The target is an Lrp/AsnC family transcriptional regulator from Thermoprotei.

Target sequence: MVDEKDLKILKILASNSRIPLTHLAHELRITDVAIKKRIKRLEEDGVIIRYTIVVDPEKIGYNSVAWIGINVEPGKIIAVAKKVSELSNVIFVALASGDHEVVAEVWARNNNELAKIIEAIGKIDGVTGVYPSIVLDIIKHRTGLPE

Starting minibinder sequence: DDDDDDDDDDDDRRDLFRMNLRFSTDGSQVYLFIRVGRTVFFFRINKDGVSDDELDELRDAFRKNFPNIDDRFFDKYFDFVESFINYFKRRFRQ

All structures and binding effects described here are computed, with no experimental measurement behind them.

## Mutant 1: M19R

M19R, in the binder's first strand, gives weaker predicted binding than the starting design, which is the reference until a mutant improves on it. The methionine rests against target P132, whereas arginine finds no lasting partner. Neighbours shift too: binder R18 and N20 leave target Y131, and L21 leaves target I118, while binder R22 leans onto Y131 and F23 gains a backbone hydrogen bond with target V130. A charge beside the nonpolar proline seems to unsettle the strand, so M19 stays.

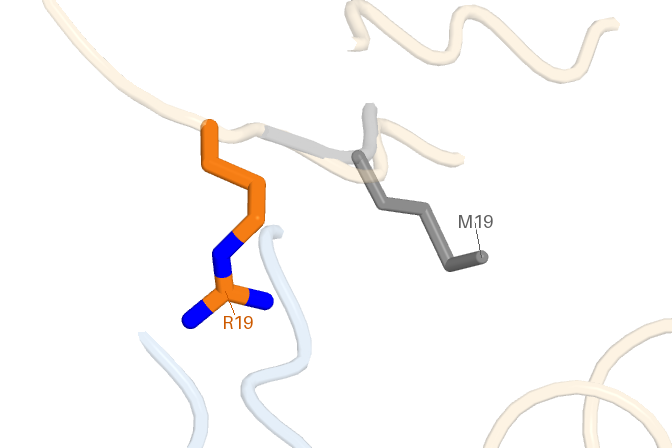
M19R with the old binder overlaid on the new pose, the old side chain in gray and the new in orange; target residues are blue in close-ups, but none is near enough to appear here. Here and below, any dashes link polar atoms that lie close in one sampled model; the text counts only contacts that most of the models share.

## Mutant 2: F80L

With F80L in the binder's third helix, predicted binding is essentially unchanged. Phenylalanine touches target N111, L114 and I134. Leucine keeps N111 and I134, and binder F84 picks up L114, which may compensate for the smaller side chain. Binder R18 also loses contact with target Y131. The reference keeps F80.

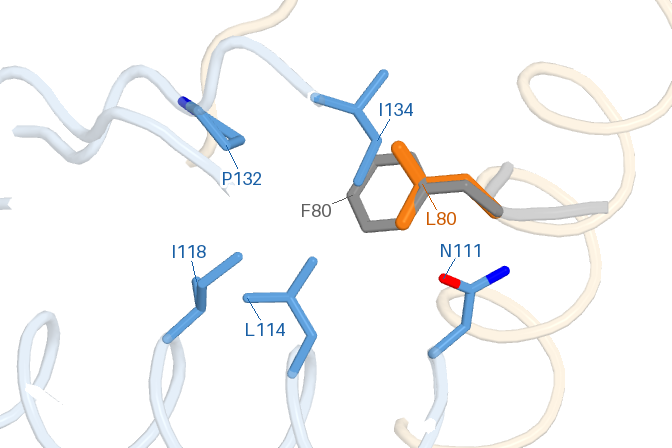
F80L among target N111, L114, I118, P132 and I134.

## Mutant 3: Y87N

Y87N, further along the third helix, makes a far poorer predicted binder. The tyrosine lies across A115, K116 and E119 of a target helix and hydrogen bonds to E119. Asparagine is probably too short to cover that surface, but the mutant cannot be placed reliably, so its contacts are unknown. Y87 is retained.

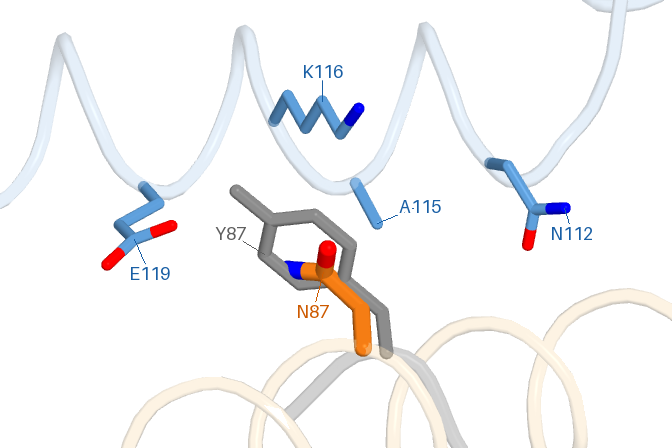
Y87N beside target N112, A115, K116 and E119.

## Mutant 4: F80Y

The F80Y mutant underperforms the reference in silico. Tyrosine reaches target N111, L114 and I134 just as phenylalanine does, but on the binder's strand L21 loses target I118 and F23 loses target K123. The added hydroxyl may sit poorly in this largely nonpolar patch and disturb the fit nearby. The mutation is dropped.

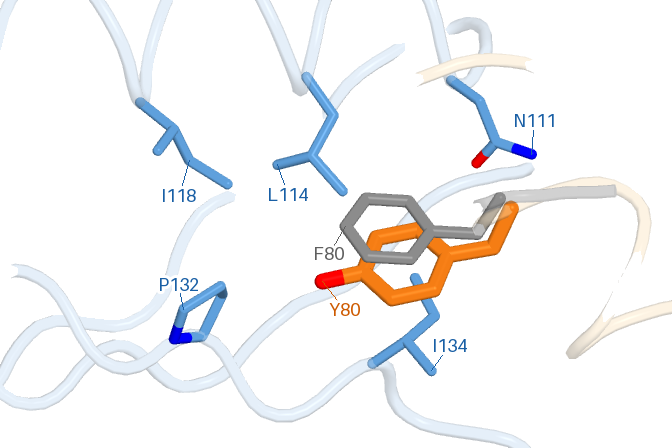
F80Y with target N111, L114, I118, P132 and I134.

## Mutant 5: R90K

R90K, near the end of the third helix, performs about the same as the reference in silico. Arginine donates a hydrogen bond to target N112, while the shorter lysine makes no persistent contact. That bond apparently contributes little, at least when the positive charge is preserved. R90 remains in place.

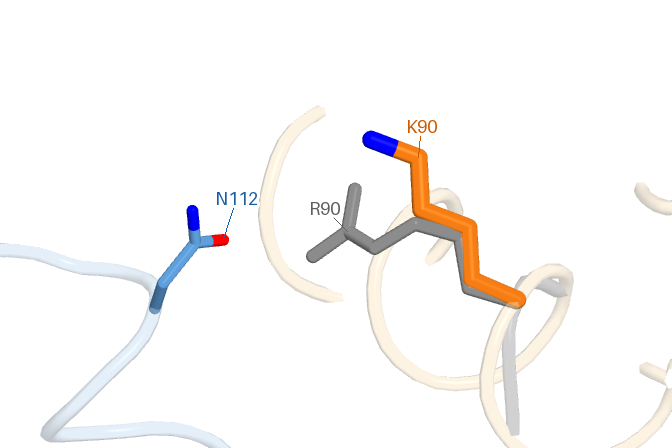
R90K next to target N112.

## Mutant 6: F84I

Predicted binding is stronger with F84I, in the third helix. Phenylalanine contacts target A115 and I118, and isoleucine only A115, so this residue's own contacts do not explain the gain. However, binder F80 now reaches target I118 and P132 as well as its earlier partners. A more compact hydrophobic residue at 84 may let that neighbouring ring settle in. This mutant becomes the reference.

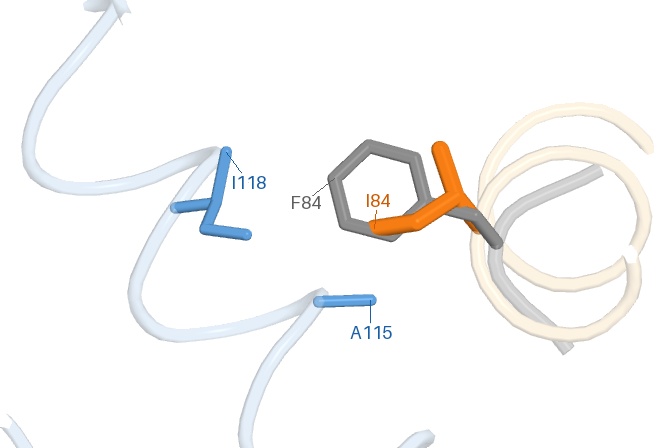
F84I facing target A115 and I118.

## Mutant 7: F23V

Adding F23V, in the first strand, yields a poorer predicted binder than the new reference. The ring lies against target E119 and G122, whereas valine touches G122 and K123. Binder L21 also loses target P132, although N20 gains a hydrogen bond to target Y131. Glycine leaves an open spot on a helix surface, which a broad ring plausibly covers better than valine can. F23 is kept.

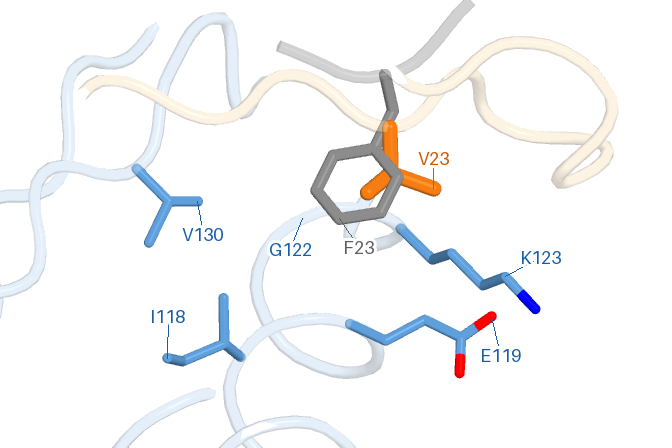
F23V with target I118, E119, G122, K123 and V130.

## Mutant 8: F80H

F80H weakens predicted binding. In the reference, binder F80 is surrounded by target N111, L114, I118, P132 and I134. Histidine holds on to only L114 and I134, and a new hydrogen bond from binder N20 to target Y131 does not make up the difference. With leucine tolerated earlier and tyrosine disfavored, this suggests that being nonpolar matters more here than having a ring. The reference is unchanged.

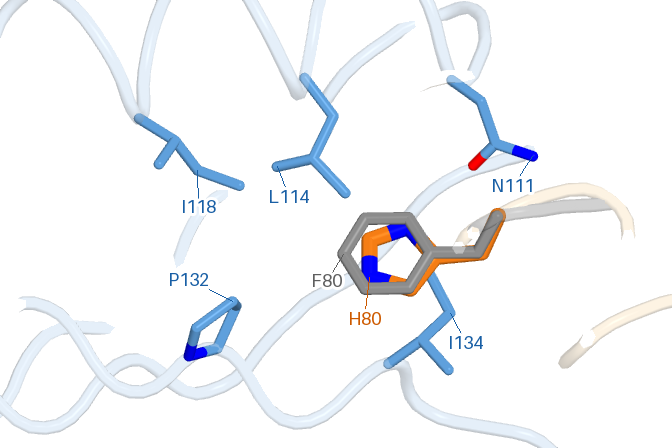
F80H amid target N111, L114, I118, P132 and I134.

## Mutant 9: I84A

I84A shrinks position 84 further, and the mutant underperforms in silico. Isoleucine sits against target A115, which alanine only grazes. Binder L21 loses target I118 and R90 loses its bond to target N112, while new hydrogen bonds link binder N20 to target Y131 and binder K76 to the backbone of target L136. The position seems to favor an intermediate size, with phenylalanine too bulky and alanine too small. I84 stays.

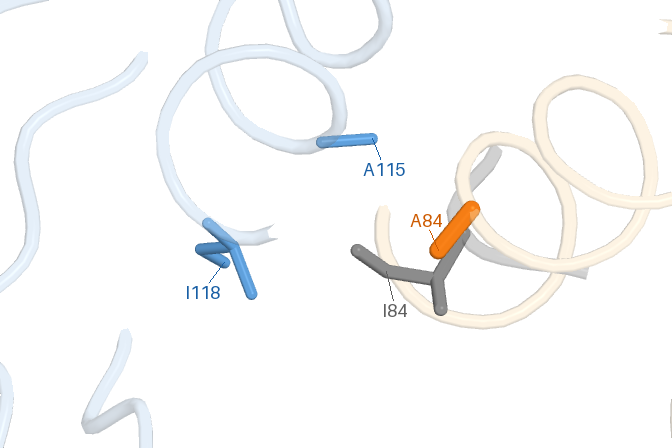
I84A opposite target A115 and I118.

## Mutant 10: N20L/F73Y/S83A

The combination N20L/F73Y/S83A outperforms the reference in silico. On the first strand, L20 keeps the asparagine's contact with target Y131 and extends to G129, offering a nonpolar surface to the target's strand. In the third helix, Y73 preserves the ring's contacts with target L136 and D137 and adds a hydrogen bond to D137, a natural partner for a hydroxyl. A83 touches target N111, as serine does.

Since none of these mutations is tested alone, the gain cannot be assigned to any one of them. All three join F84I in the new reference.

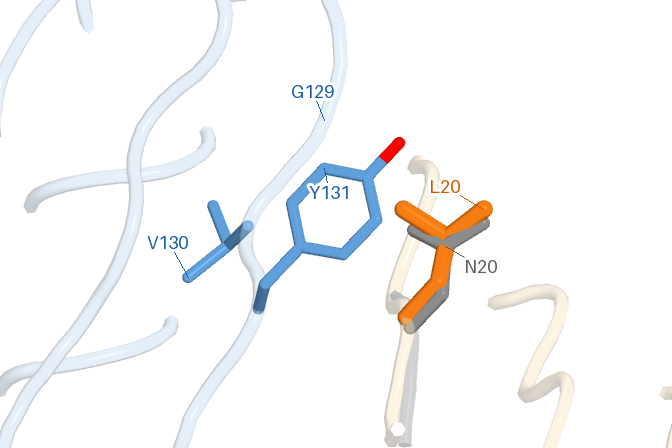
N20L alongside target G129, V130 and Y131.

## Mutant 11: T25I

T25I, in the loop after the binder's first strand, leads to weaker predicted binding. Neither threonine nor isoleucine contacts the target consistently, so the interface offers no explanation. An effect on the loop's own shape is possible but speculative. The threonine is kept.

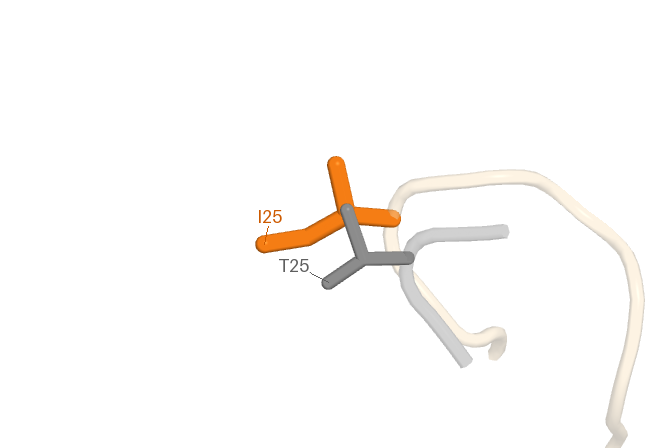
T25I, with no target residue near enough to be shown.

## Mutant 12: R18L/F23N/F80I

R18L/F23N/F80I is a much poorer predicted binder than the reference. On the strand, L18 maintains the arginine's contact with target Y131, but N23 gives up target E119 and only brushes G122. On the helix, I80 retains target N111 and I134 while losing L114, I118 and P132. Binder K76 also loses its hydrogen bond to the backbone of target V135, and I84 parts from target A115.

Removing both phenylalanines strips away much nonpolar contact and is a likely cause, though the individual effects cannot be separated. None of these mutations is carried forward.

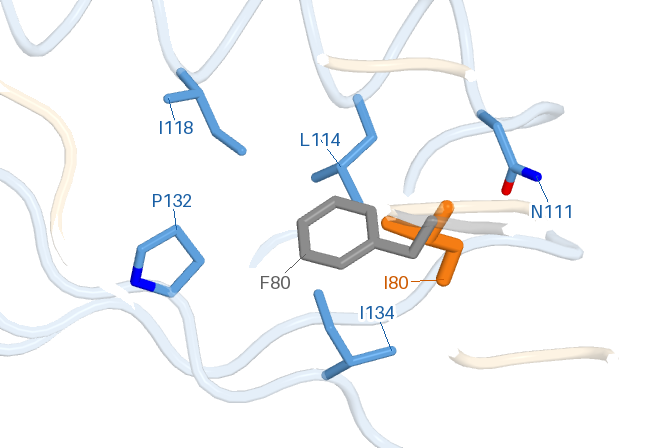
F80I with target N111, L114, I118, P132 and I134.

## Mutant 13: F23V

F23V is now made in the reference that includes N20L/F73Y/S83A, and predicted binding is far weaker. As before, valine trades target E119 for K123 while keeping G122, and binder L21 comes away from target P132. Seeing the same pattern in two backgrounds supports the idea that the large ring helps seat the strand. The contacts do not show why the penalty is greater this time. F23 again stays.

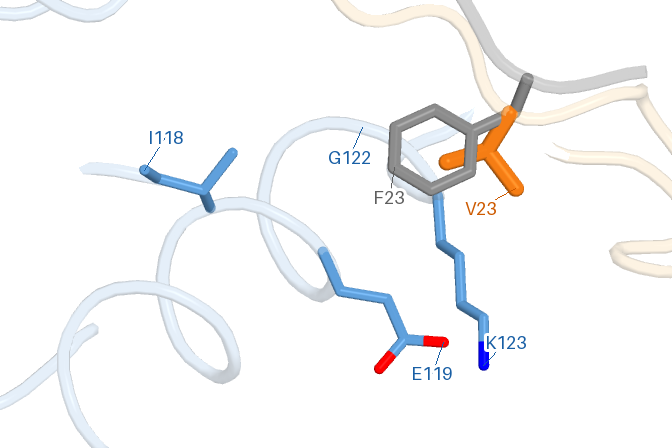
F23V near target I118, E119, G122 and K123.

## Mutant 14: Y87F

Y87F removes only a hydroxyl, and it underperforms in silico. Phenylalanine still covers target A115, K116 and E119, but the hydrogen bond to E119 is gone, which points to that bond as useful. The much larger loss with asparagine, in an earlier background, suggests that the ring's reach and surface matter too. The reference keeps its tyrosine.

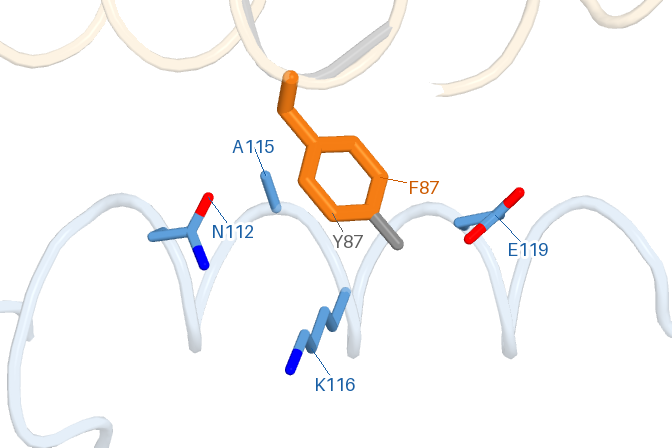
Y87F beside target N112, A115, K116 and E119.

## Mutant 15: M19E/T25I/D26E

With M19E/T25I/D26E, predicted binding is much weaker. Glutamate at 19 loses the methionine's contact with target P132 and finds no replacement. In the loop, I25 just skims target E119, and position 26 stays unengaged. Binder L20 loses target G129, and L21 loses both target I118 and its backbone hydrogen bond with target V130. Binder F23 instead bonds to the V130 backbone and touches I118, while R22 settles against target Y131.

This rearrangement resembles the one with M19R, hinting that either charge at 19 disturbs strand pairing. However, T25I is unfavorable by itself, so M19E cannot take all the blame. The set is discarded.

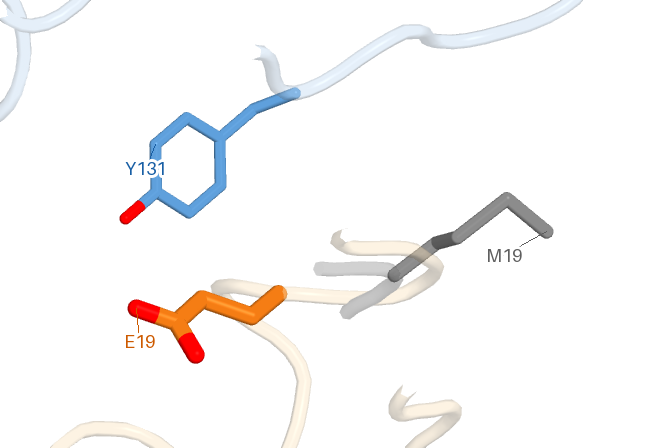
M19E with target Y131, the old binder overlaid on the new pose.

## The resulting design

The best design is mutant 10, which carries N20L/F73Y/S83A/F84I relative to the start. It is a far better predicted binder than the starting design, and its interface is modelled with confidence.

Final sequence: DDDDDDDDDDDDRRDLFRMLLRFSTDGSQVYLFIRVGRTVFFFRINKDGVSDDELDELRDAFRKNFPNIDDRYFDKYFDFVEAIINYFKRRFRQ

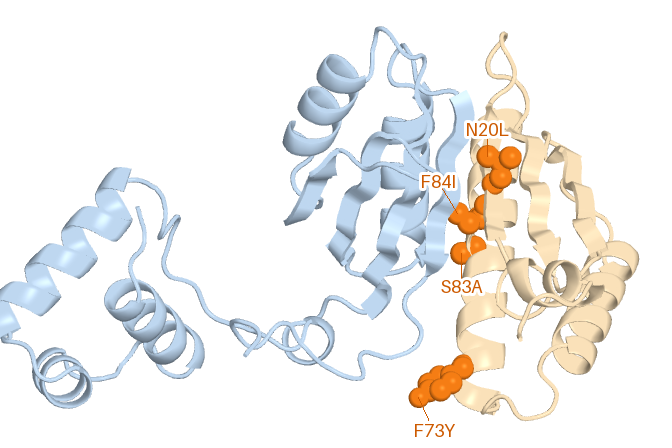
The whole final complex, with the target in pale blue, the binder in pale orange and the side chains that differ from the start as orange spheres.

## What this target wants from a binder

The predictions favor a binder strand that pairs with the target's strand, through a backbone hydrogen bond from binder L21 to target V130, together with a helix that covers the adjacent surface. On the strand, they favor nonpolar side chains: methionine at 19 against target P132, L21 against target I118 and P132, and a large ring at 23 over target G122.

On the helix, position 80 is best kept hydrophobic for the patch around target L114 and I134. Phenylalanine serves, and leucine matches it in the starting background. Position 84 does best with medium-sized isoleucine against target A115, and 87 with tyrosine, which supplies both a ring and a hydrogen bond to target E119. Binder L20, Y73 and A83 are favored as a group. Salt bridges from binder K76 to target E58 and from binder R91 to target E119 are present but never tested directly, while the R90 hydrogen bond looks dispensable.

The predictions argue against a charge at 19, a small side chain at 23, isoleucine at 25, a polar ring at 80, alanine at 84, and giving up the tyrosine at 87.